# An antibody Fv against acylphosphatase, one mutant at a time

The starting design is an antibody Fv that lies across a helix, a loop and neighbouring strands of an acylphosphatase from Bacillota.

Target: MERRKYLFKGRVQGVGFRFRCFSIANELKLTGFVKNEYDGSVSMEVQGEGMIIERMIEKLYQQPFIEIEQIHYHLLNIKENEKSFEIRY

Starting design: VH: QVQLVQSGAEVKKPGASVKVSCKASGYTFTFPIMHWVRQAPGQGLEWMGYINLLTGRAKYNEKFKGKATMTSDTSASTAYMELSSLRSDDTAVYYCARFTQRGLNDGDYWGQGTTVTVSS VL: DIVMTQSPSTLSASVGDRVTITCKASQSINEDLAWYQQKPGKAPKLLISDADTLASGVPSRFSGSGSGTEFTLTISSLQPDDFATYFCQQYKDTPYTFGQGTKLEIK

Predicted complex (target, then binder):
């Protein structure tokens, strides 16, 4: 169980990326949130088993119309009692 | 551990084409972006573009559009770069590379380079 | 395109010297800068990412600093293995671009 903060750069805004994150995270039973950043990047906090988080990232690279050019992440402290993955605005 | 092994050196005449391969092993599809970088003799490094090994989609440095075509064989974990209408100024070492991912500090991985020589 | 300008182009130094190489960007690249070492006939090797983060396995005599448009690579005490060519690279925006290189030679 770990929590990661990701930053995604590339063709990631205006292409349904946040919805894909939401859909995939809920399919994989991961919790957290995703939001657009003003510089055109997308940030995501995601929590779950590290191998399952890696599977989410693999699925995101394959999504139509989305092109992730760079990803960056660091670990965060676990957030207790988080039960959902949300899109934040 | 990621390892990138490229095809051997090529000598070509002007007007010909060449296809360089880059086979990845130990490569995770979590980071499927493969970059191509060239270095002409005695010169610096130039980023040519990348290809997504999972989807086959490529992004090119505008300078190399029409010169380079990047493709992939996902089942073989292999990237290809084809150079067309070769000229003598296409003589260079061509590298494939996986650039480091921030936050993981896992380093970068480069192929050994493929020398392409274009001469009459 | 973001132009990366390195200085000096060539640097002569002795084992044990402290050396500094500078890289300037034509516009802000935040901290999205890497330093590479390249020896003749070899692929580049990553030394520093994110302007100041030492890559795994790289000796601590290497350090990086800077933000925005000006960046430095410092080698605190040169070793024989450090004579090579050094490149900076920005990865804030495509096309990614490299500095012209700095050749570090034995005096």
């Amino acid at each position: 169980m770990e929590r990661r903060k990701y930053l995604f750069k590339g063709r990631v805004q205006g292409v349904g990326f946040r919805f894909r994150c939401f859909s995939i995270a809920n399919e994989l039973k991961l919790t957290g949130f995703v939001k657009n950043e003003y510089d055109g990047s997308v940030s995501m906090e995601v929590q779950g088993e590290g191998m399952i988080i890696e599977r989410m990232i693999e699925k995101l690279y394959q999504q139509p119309f989305i092109e992730i050019e760079q990803i960056h992440y660091h670990l965060l402290n676990i957030k207790e009692n988080e039960k959902s993955f949300e899109i934040r605005y | 551990q990621v390892q990138l092994v490229q095809s051997g050196a090529e000598v070509k005449k002007p007007g010909a084409s060449v296809k360089v391969s880059c086979k990845a092993s130990g490569y995770t599809f979590t980071f499927p972006i493969m970059h191509w970088v060239r270095q002409a003799p005695g010169q610096g490094l130039e980023w040519m573009g990348y290809i997504n090994l999972l989807t086959g989609r490529a992004k090119y440095n505008e300078k190399f559009k029409g010169k380079a075509t990047m493709t992939s064989d996902t089942s073989a974990s292999t990237a290809y770069m084809e150079l067309s209408s070769l000229r003598s100024d296409d003589t260079a070492v061509y590298y494939c590379a996986r650039f480091t991912q921030r936050g993981l500090n896992d380093g970068d991985y480069w192929g050994q380079g493929t020398t392409v020589t274009v001469s009459s | 395109d973001i132009v990366m300008t390195q200085s000096p182009s060539t640097l002569s130094a002795s084992v044990g010297d402290r050396v500094t190489i500078t890289c300037k960007a034509s516009q802000s690249i935040n901290e999205d800068l890497a330093w590479y070492q390249q020896k003749p006939g070899k692929a580049p090797k990553l030394l520093i990412s994110d302007a100041d983060t030492l890559a795994s396995g790289v000796p601590s005599r290497f350090s990086g600093s800077g933000s925005g448009t000006e960046f430095t690579l410092t080698i605190s005490s040169l070793q024989p293995d450090d004579f090579a060519t050094y490149f900076c690279q920005q990865y804030k925006d495509t096309p990614y671009t490299f500095g012209q290189g700095t050749k570090l030679e034995i005096k």

Every structure here is modelled, and every outcome rests on a computed interface score rather than a measurement. Numbering is sequential along each chain, not by an antibody scheme.

In CDR-H1, heavy-chain residues 29 to 33 cover target helix residues E54, I57, E58 and Y61, plus strand residue I71. CDR-H2 meets the target's loop and E69, while CDR-H3 follows target I71 to Y73. The light chain reaches target K9 and Q70. Each mutant is compared with the baseline, the best design so far.

## 1. Heavy-chain R102Y and light-chain Y91V

What happens when CDR-H3 gains a tyrosine and CDR-L3 loses one?

Result: The mutant scores about level, so the baseline stays. Heavy-chain R102 rests against target H72 and forms a backbone hydrogen bond with Y73; tyrosine only grazes both. Heavy-chain T30 also loses its hydrogen bond to target E54. Light-chain V91 keeps the bond to target Q70, plausibly because it uses its backbone.

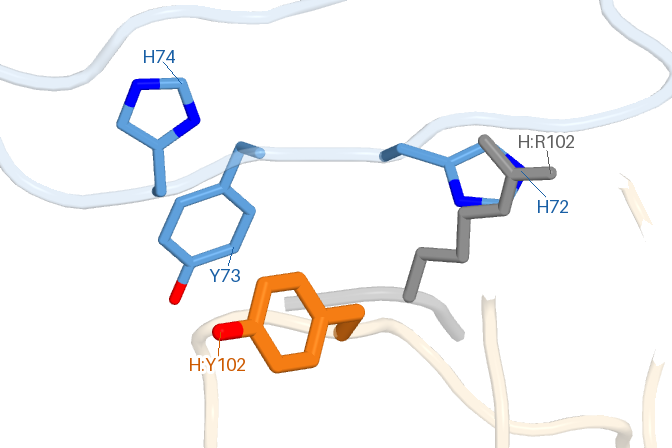
Heavy-chain R102Y beside target H72, Y73 and H74, with the old side chain gray, the new orange and the target blue. These views use one predicted model apiece and draw its polar contacts as dashes; the text goes by what most predictions agree on, which may be fewer bonds.

## 2. Heavy-chain I33F and light-chain K92L

How does the interface take an added ring and a removed charge?

Result: The mutant underperforms in silico and is dropped. In the baseline, heavy-chain I33 leans on target Y61 and light-chain K92 brushes target Q70. The mutant cannot be placed reliably, so contacts cannot explain the loss.

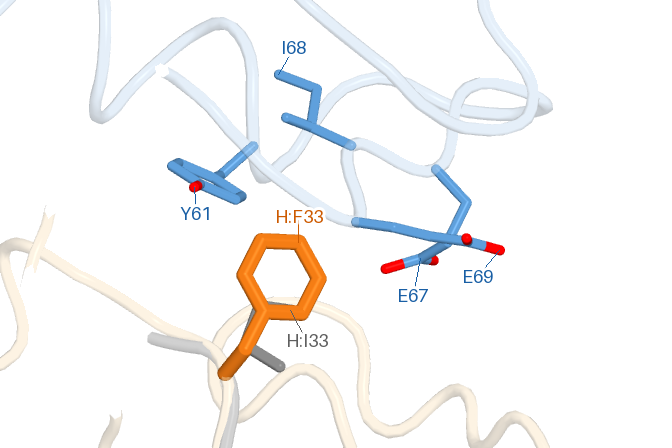
Heavy-chain I33F, laid onto the baseline pose, near target Y61, E67, I68 and E69.

## 3. Heavy-chain I33L and G107N

Does it matter if a side-chain branch moves and a glycine becomes asparagine?

Result: The pair is superior by the score and joins the baseline. Heavy-chain residue 33 shifts its packing from target Y61 to E69, while heavy-chain 107 has no lasting contact either way. At target Q70, light-chain Y91 gains packing and light-chain Y96 loses a hydrogen bond. Leucine may fit better, but neither mutation is tested alone.

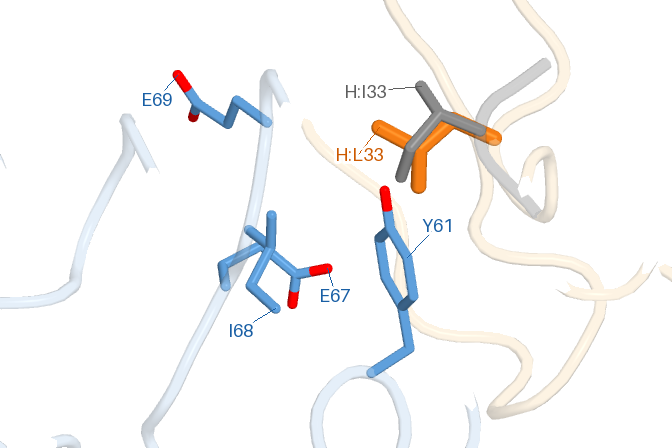
Heavy-chain I33L among target Y61, E67, I68 and E69.

## 4. Heavy-chain F29K

What follows when lysine replaces an aromatic ring?

Result: The mutant is predicted to bind better, and F29K is carried forward. Both side chains lie against target E58. Lysine probably preserves the packing with its hydrocarbon stem while bringing a positive charge near the glutamate.

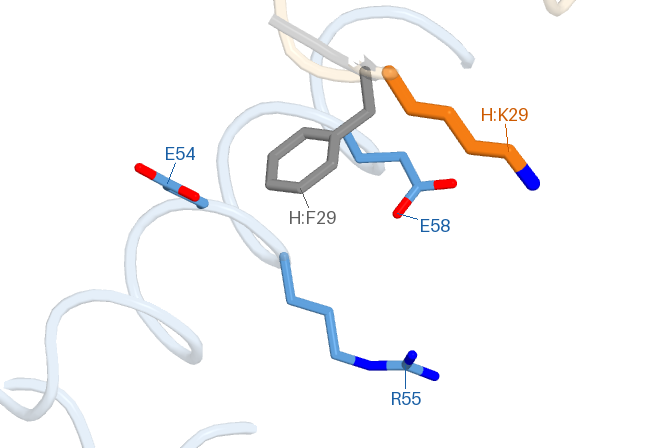
Heavy-chain F29K beside target E54, R55 and E58.

## 5. Heavy-chain L33V and light-chain T94K

What about a shorter hydrophobic residue together with another lysine?

Result: The combination is expected to hurt and is set aside. Heavy-chain V33 only skims target Y61, I68 and E69, giving up leucine's packing. Light-chain 94 goes from a faint contact to a salt bridge with target E69, and light-chain Y96 adds a hydrogen bond there. However, heavy-chain K59 loses its own bridge to that glutamate, suggesting the lysines compete.

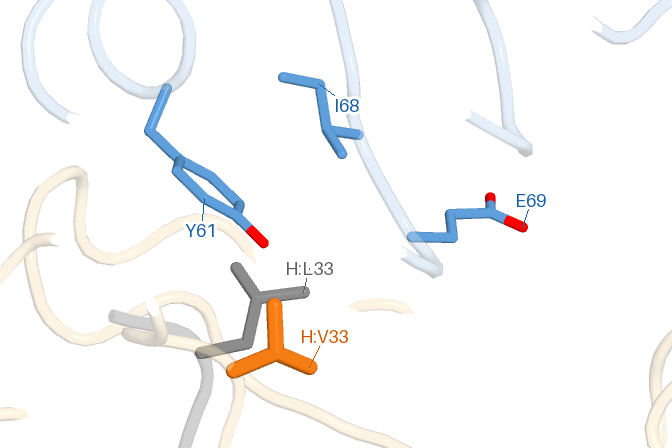
Heavy-chain L33V near target Y61, I68 and E69.

## 6. Heavy-chain P32W and L33M

How does CDR-H1 respond to tryptophan and methionine side by side?

Result: The mutant is far inferior by the score and is discarded. Heavy-chain P32 and L33 sit against target Y61 and E69 respectively; their replacements yield no trustworthy pose. Crowding or lost proline rigidity could be responsible.

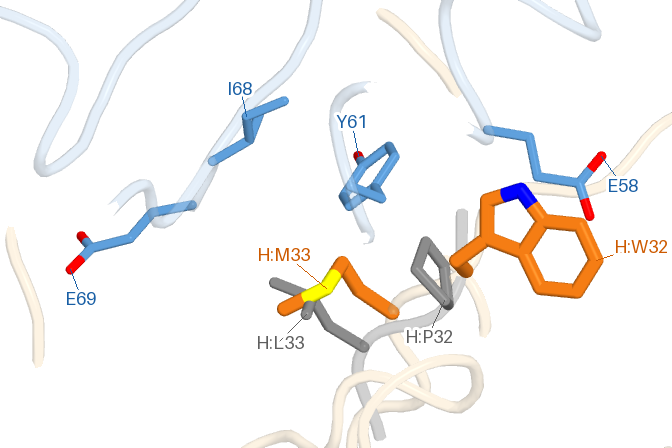
Heavy-chain P32W and L33M with target E58, Y61, I68 and E69.

## 7. Heavy-chain T30V

What changes when a methyl group replaces threonine's hydroxyl?

Result: Predicted binding is essentially unchanged, and threonine stays. Both residues nestle against target E54 and I57, so the hydroxyl appears dispensable.

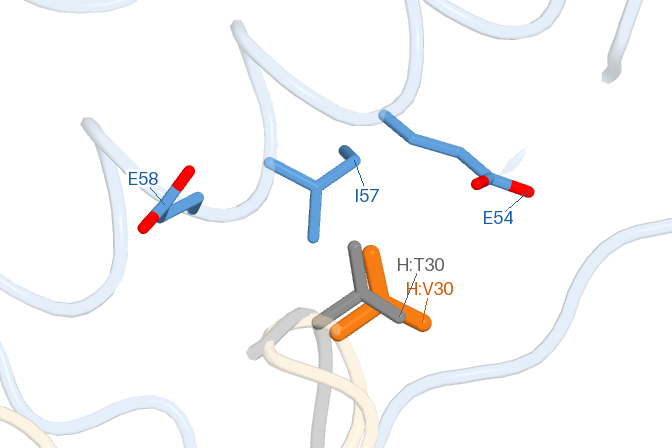
Heavy-chain T30V beside target E54, I57 and E58.

## 8. Heavy-chain T55N and G103K

What do an amide in CDR-H2 and a lysine in CDR-H3 bring?

Result: The mutant is predicted to bind worse, leaving the baseline as it is. Heavy-chain 55 exchanges packing against target Q62 for a hydrogen bond to the target Y61 backbone. Heavy-chain G103 grazes target H72, and lysine merely grazes H72 and Y73. The new bond may not repay the lost packing, or the loop may need glycine's flexibility.

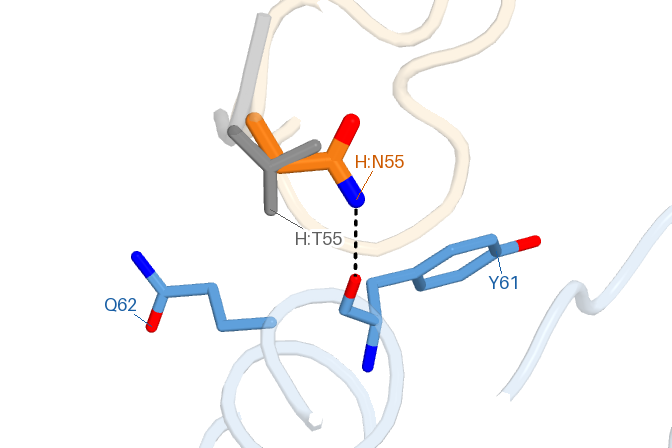
Heavy-chain T55N next to target Y61 and Q62.

## 9. Heavy-chain K59H

How does histidine compare with lysine here?

Result: It underperforms in silico, so lysine remains. The salt bridge to target E69 fades to a glancing contact, and heavy-chain F31 loses its packing against target I71. Shorter and mostly neutral, histidine is probably a poorer partner for glutamate.

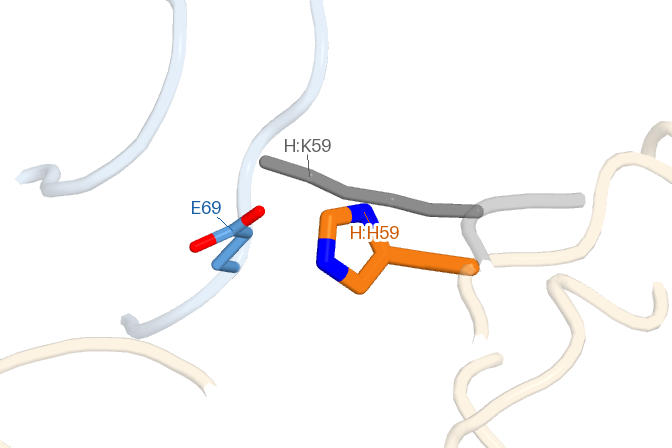
Heavy-chain K59H beside target E69.

## 10. Heavy-chain F31Y and N105D

What comes of adding a hydroxyl and a negative charge?

Result: The mutant outperforms the baseline in silico by a wide margin and replaces it. Heavy-chain 31 still lies against target I71, and heavy-chain 105 has no persistent contact before or after. Heavy-chain Q101 and R102 gain hydrogen bonds to the backbones of target I71 and Y73, while heavy-chain R57 loses its salt bridge to target E67. CDR-H3 may be seated better along the strand, though the credit cannot be divided between the mutations.

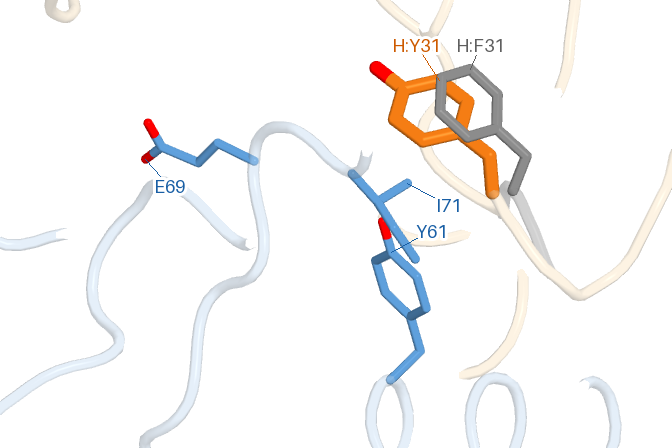
Heavy-chain F31Y among target Y61, E69 and I71.

## 11. Heavy-chain T30F

What does a large ring do in place of this threonine?

Result: The score hardly moves, and the baseline stands. Phenylalanine keeps the packing against target I57 but not E54. Heavy-chain Y31 gains a hydrogen bond to the target E69 backbone and heavy-chain Q101 meets target H72, so gains and losses may cancel.

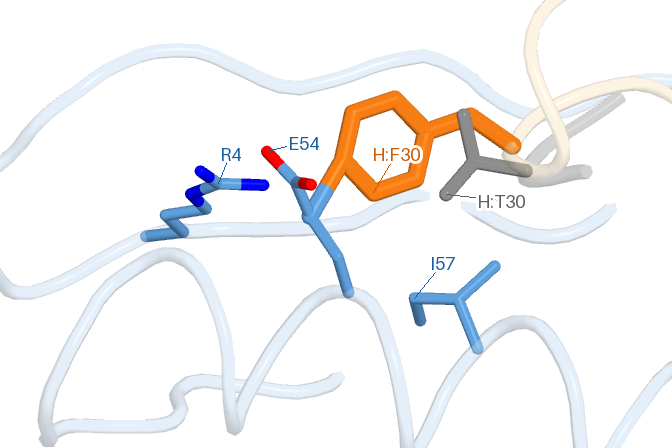
Heavy-chain T30F near target R4, E54 and I57.

## 12. Light-chain T94L

How does leucine fare in this CDR-L3 position?

Result: It is expected to be neutral and is not kept. Leucine presses against target E69, which threonine scarcely reaches, but heavy-chain Y50 loses its hydrogen bond to that glutamate. One contact seems to be traded for another.

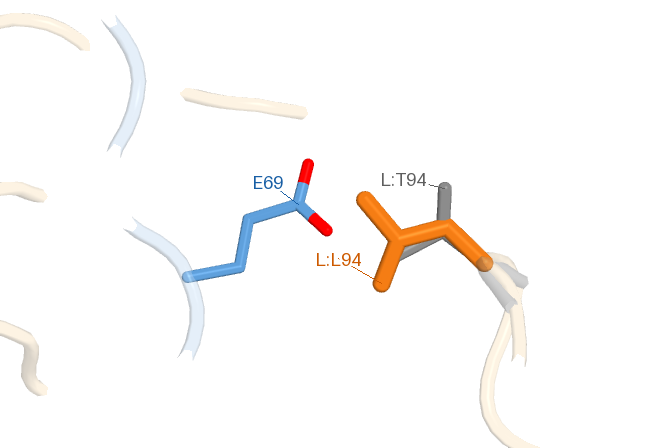
Light-chain T94L beside target E69.

## 13. Heavy-chain Y31F and light-chain Y96P

What if phenylalanine returns to CDR-H1 while proline enters CDR-L3?

Result: The mutant is predicted to bind far worse, and both tyrosines stay. Heavy-chain 31 leaves target I71, and light-chain 96 loses its faint contacts with target E69 and Q70. Heavy-chain L33, Q101 and R102 lose contacts with target Y61, I71 and H72 respectively, while CDR-H2 gathers around target E67. The antibody appears to shift, and either mutation could contribute.

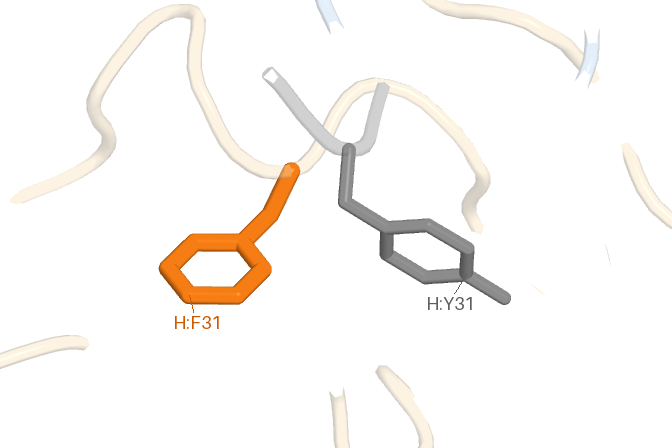
Heavy-chain Y31F, with the old binder laid onto the new pose and no target residue close enough to draw.

## 14. Heavy-chain R57N and light-chain Y96E

What is the effect of removing a positive charge and adding a negative one?

Result: The mutant roughly ties by the score, so the baseline holds. Heavy-chain 57 gives up its hydrogen bond to the target Q63 backbone, and light-chain 96 no longer brushes target E69 and Q70. These contacts seem to contribute little.

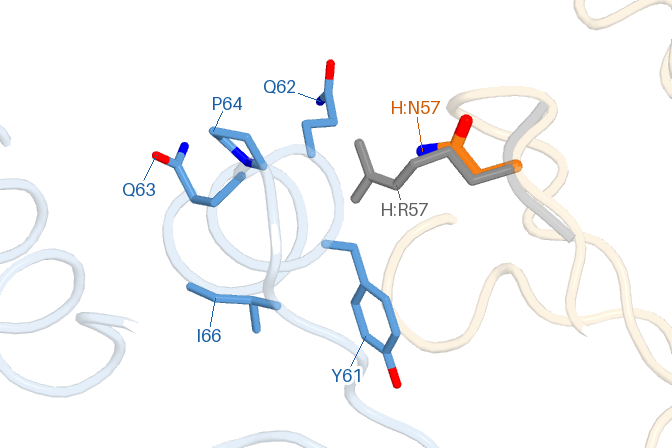
Heavy-chain R57N near target Y61, Q62, Q63, P64 and I66.

## 15. Heavy-chain N52G

What happens when this CDR-H2 asparagine becomes glycine?

Result: The mutation is expected to hurt greatly and is rejected. Asparagine forms a hydrogen bond to the target Y61 backbone, whereas the mutant has no dependable pose. Losing that bond, loosening the loop or both may explain it.

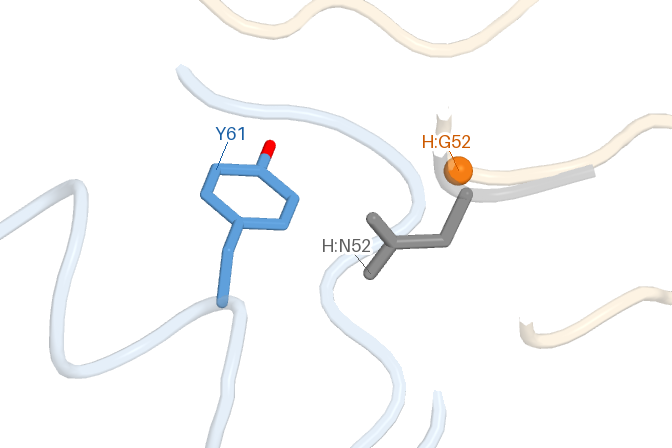
Heavy-chain N52G, laid onto the baseline pose, beside target Y61.

## The best design and what the target wants

Mutant 10 is the best overall, carrying heavy-chain F29K, F31Y, I33L, N105D and G107N. It is predicted to bind far better than the start, with a confidently modelled interface.

Final design: VH: QVQLVQSGAEVKKPGASVKVSCKASGYTKTYPLMHWVRQAPGQGLEWMGYINLLTGRAKYNEKFKGKATMTSDTSASTAYMELSSLRSDDTAVYYCARFTQRGLDDNDYWGQGTTVTVSS VL: DIVMTQSPSTLSASVGDRVTITCKASQSINEDLAWYQQKPGKAPKLLISDADTLASGVPSRFSGSGSGTEFTLTISSLQPDDFATYFCQQYKDTPYTFGQGTKLEIK

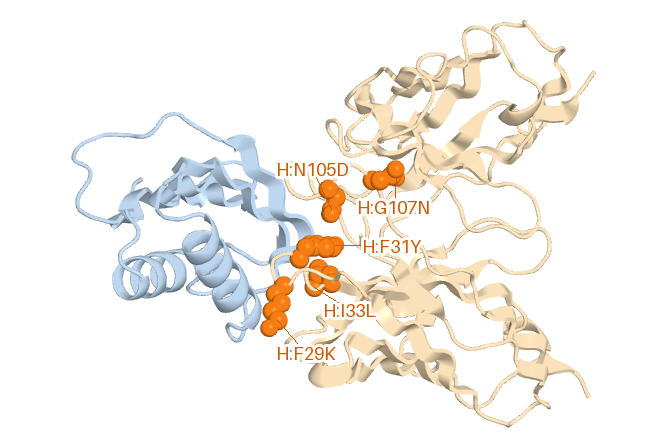
The final complex, with the target pale blue, the binder pale orange and side chains changed from the start as orange spheres.

Along the helix, the predictions favor lysine at heavy-chain 29, which forms a salt bridge with target E58 in the final model. They favor heavy-chain P32 and L33 against target Y61, and heavy-chain N52 bonding to its backbone. Heavy-chain 30 accepts threonine, valine or phenylalanine.

Along the strand, they favor heavy-chain K59 opposite target E69, and heavy-chain Y31 against target I71 in combination with heavy-chain D105. In that design, heavy-chain Q101 and R102 hold the target backbone through hydrogen bonds.

The predictions disfavor heavy-chain K59H and N52G, each tested alone. Paired mutants give less certain warnings against bulky rings at heavy-chain 32 and 33, proline at light-chain 96, and heavy-chain T55N with G103K. Reaching for target E69 from light-chain 94 brings no predicted gain in either mutant tried, and each time an existing contact with that glutamate is lost.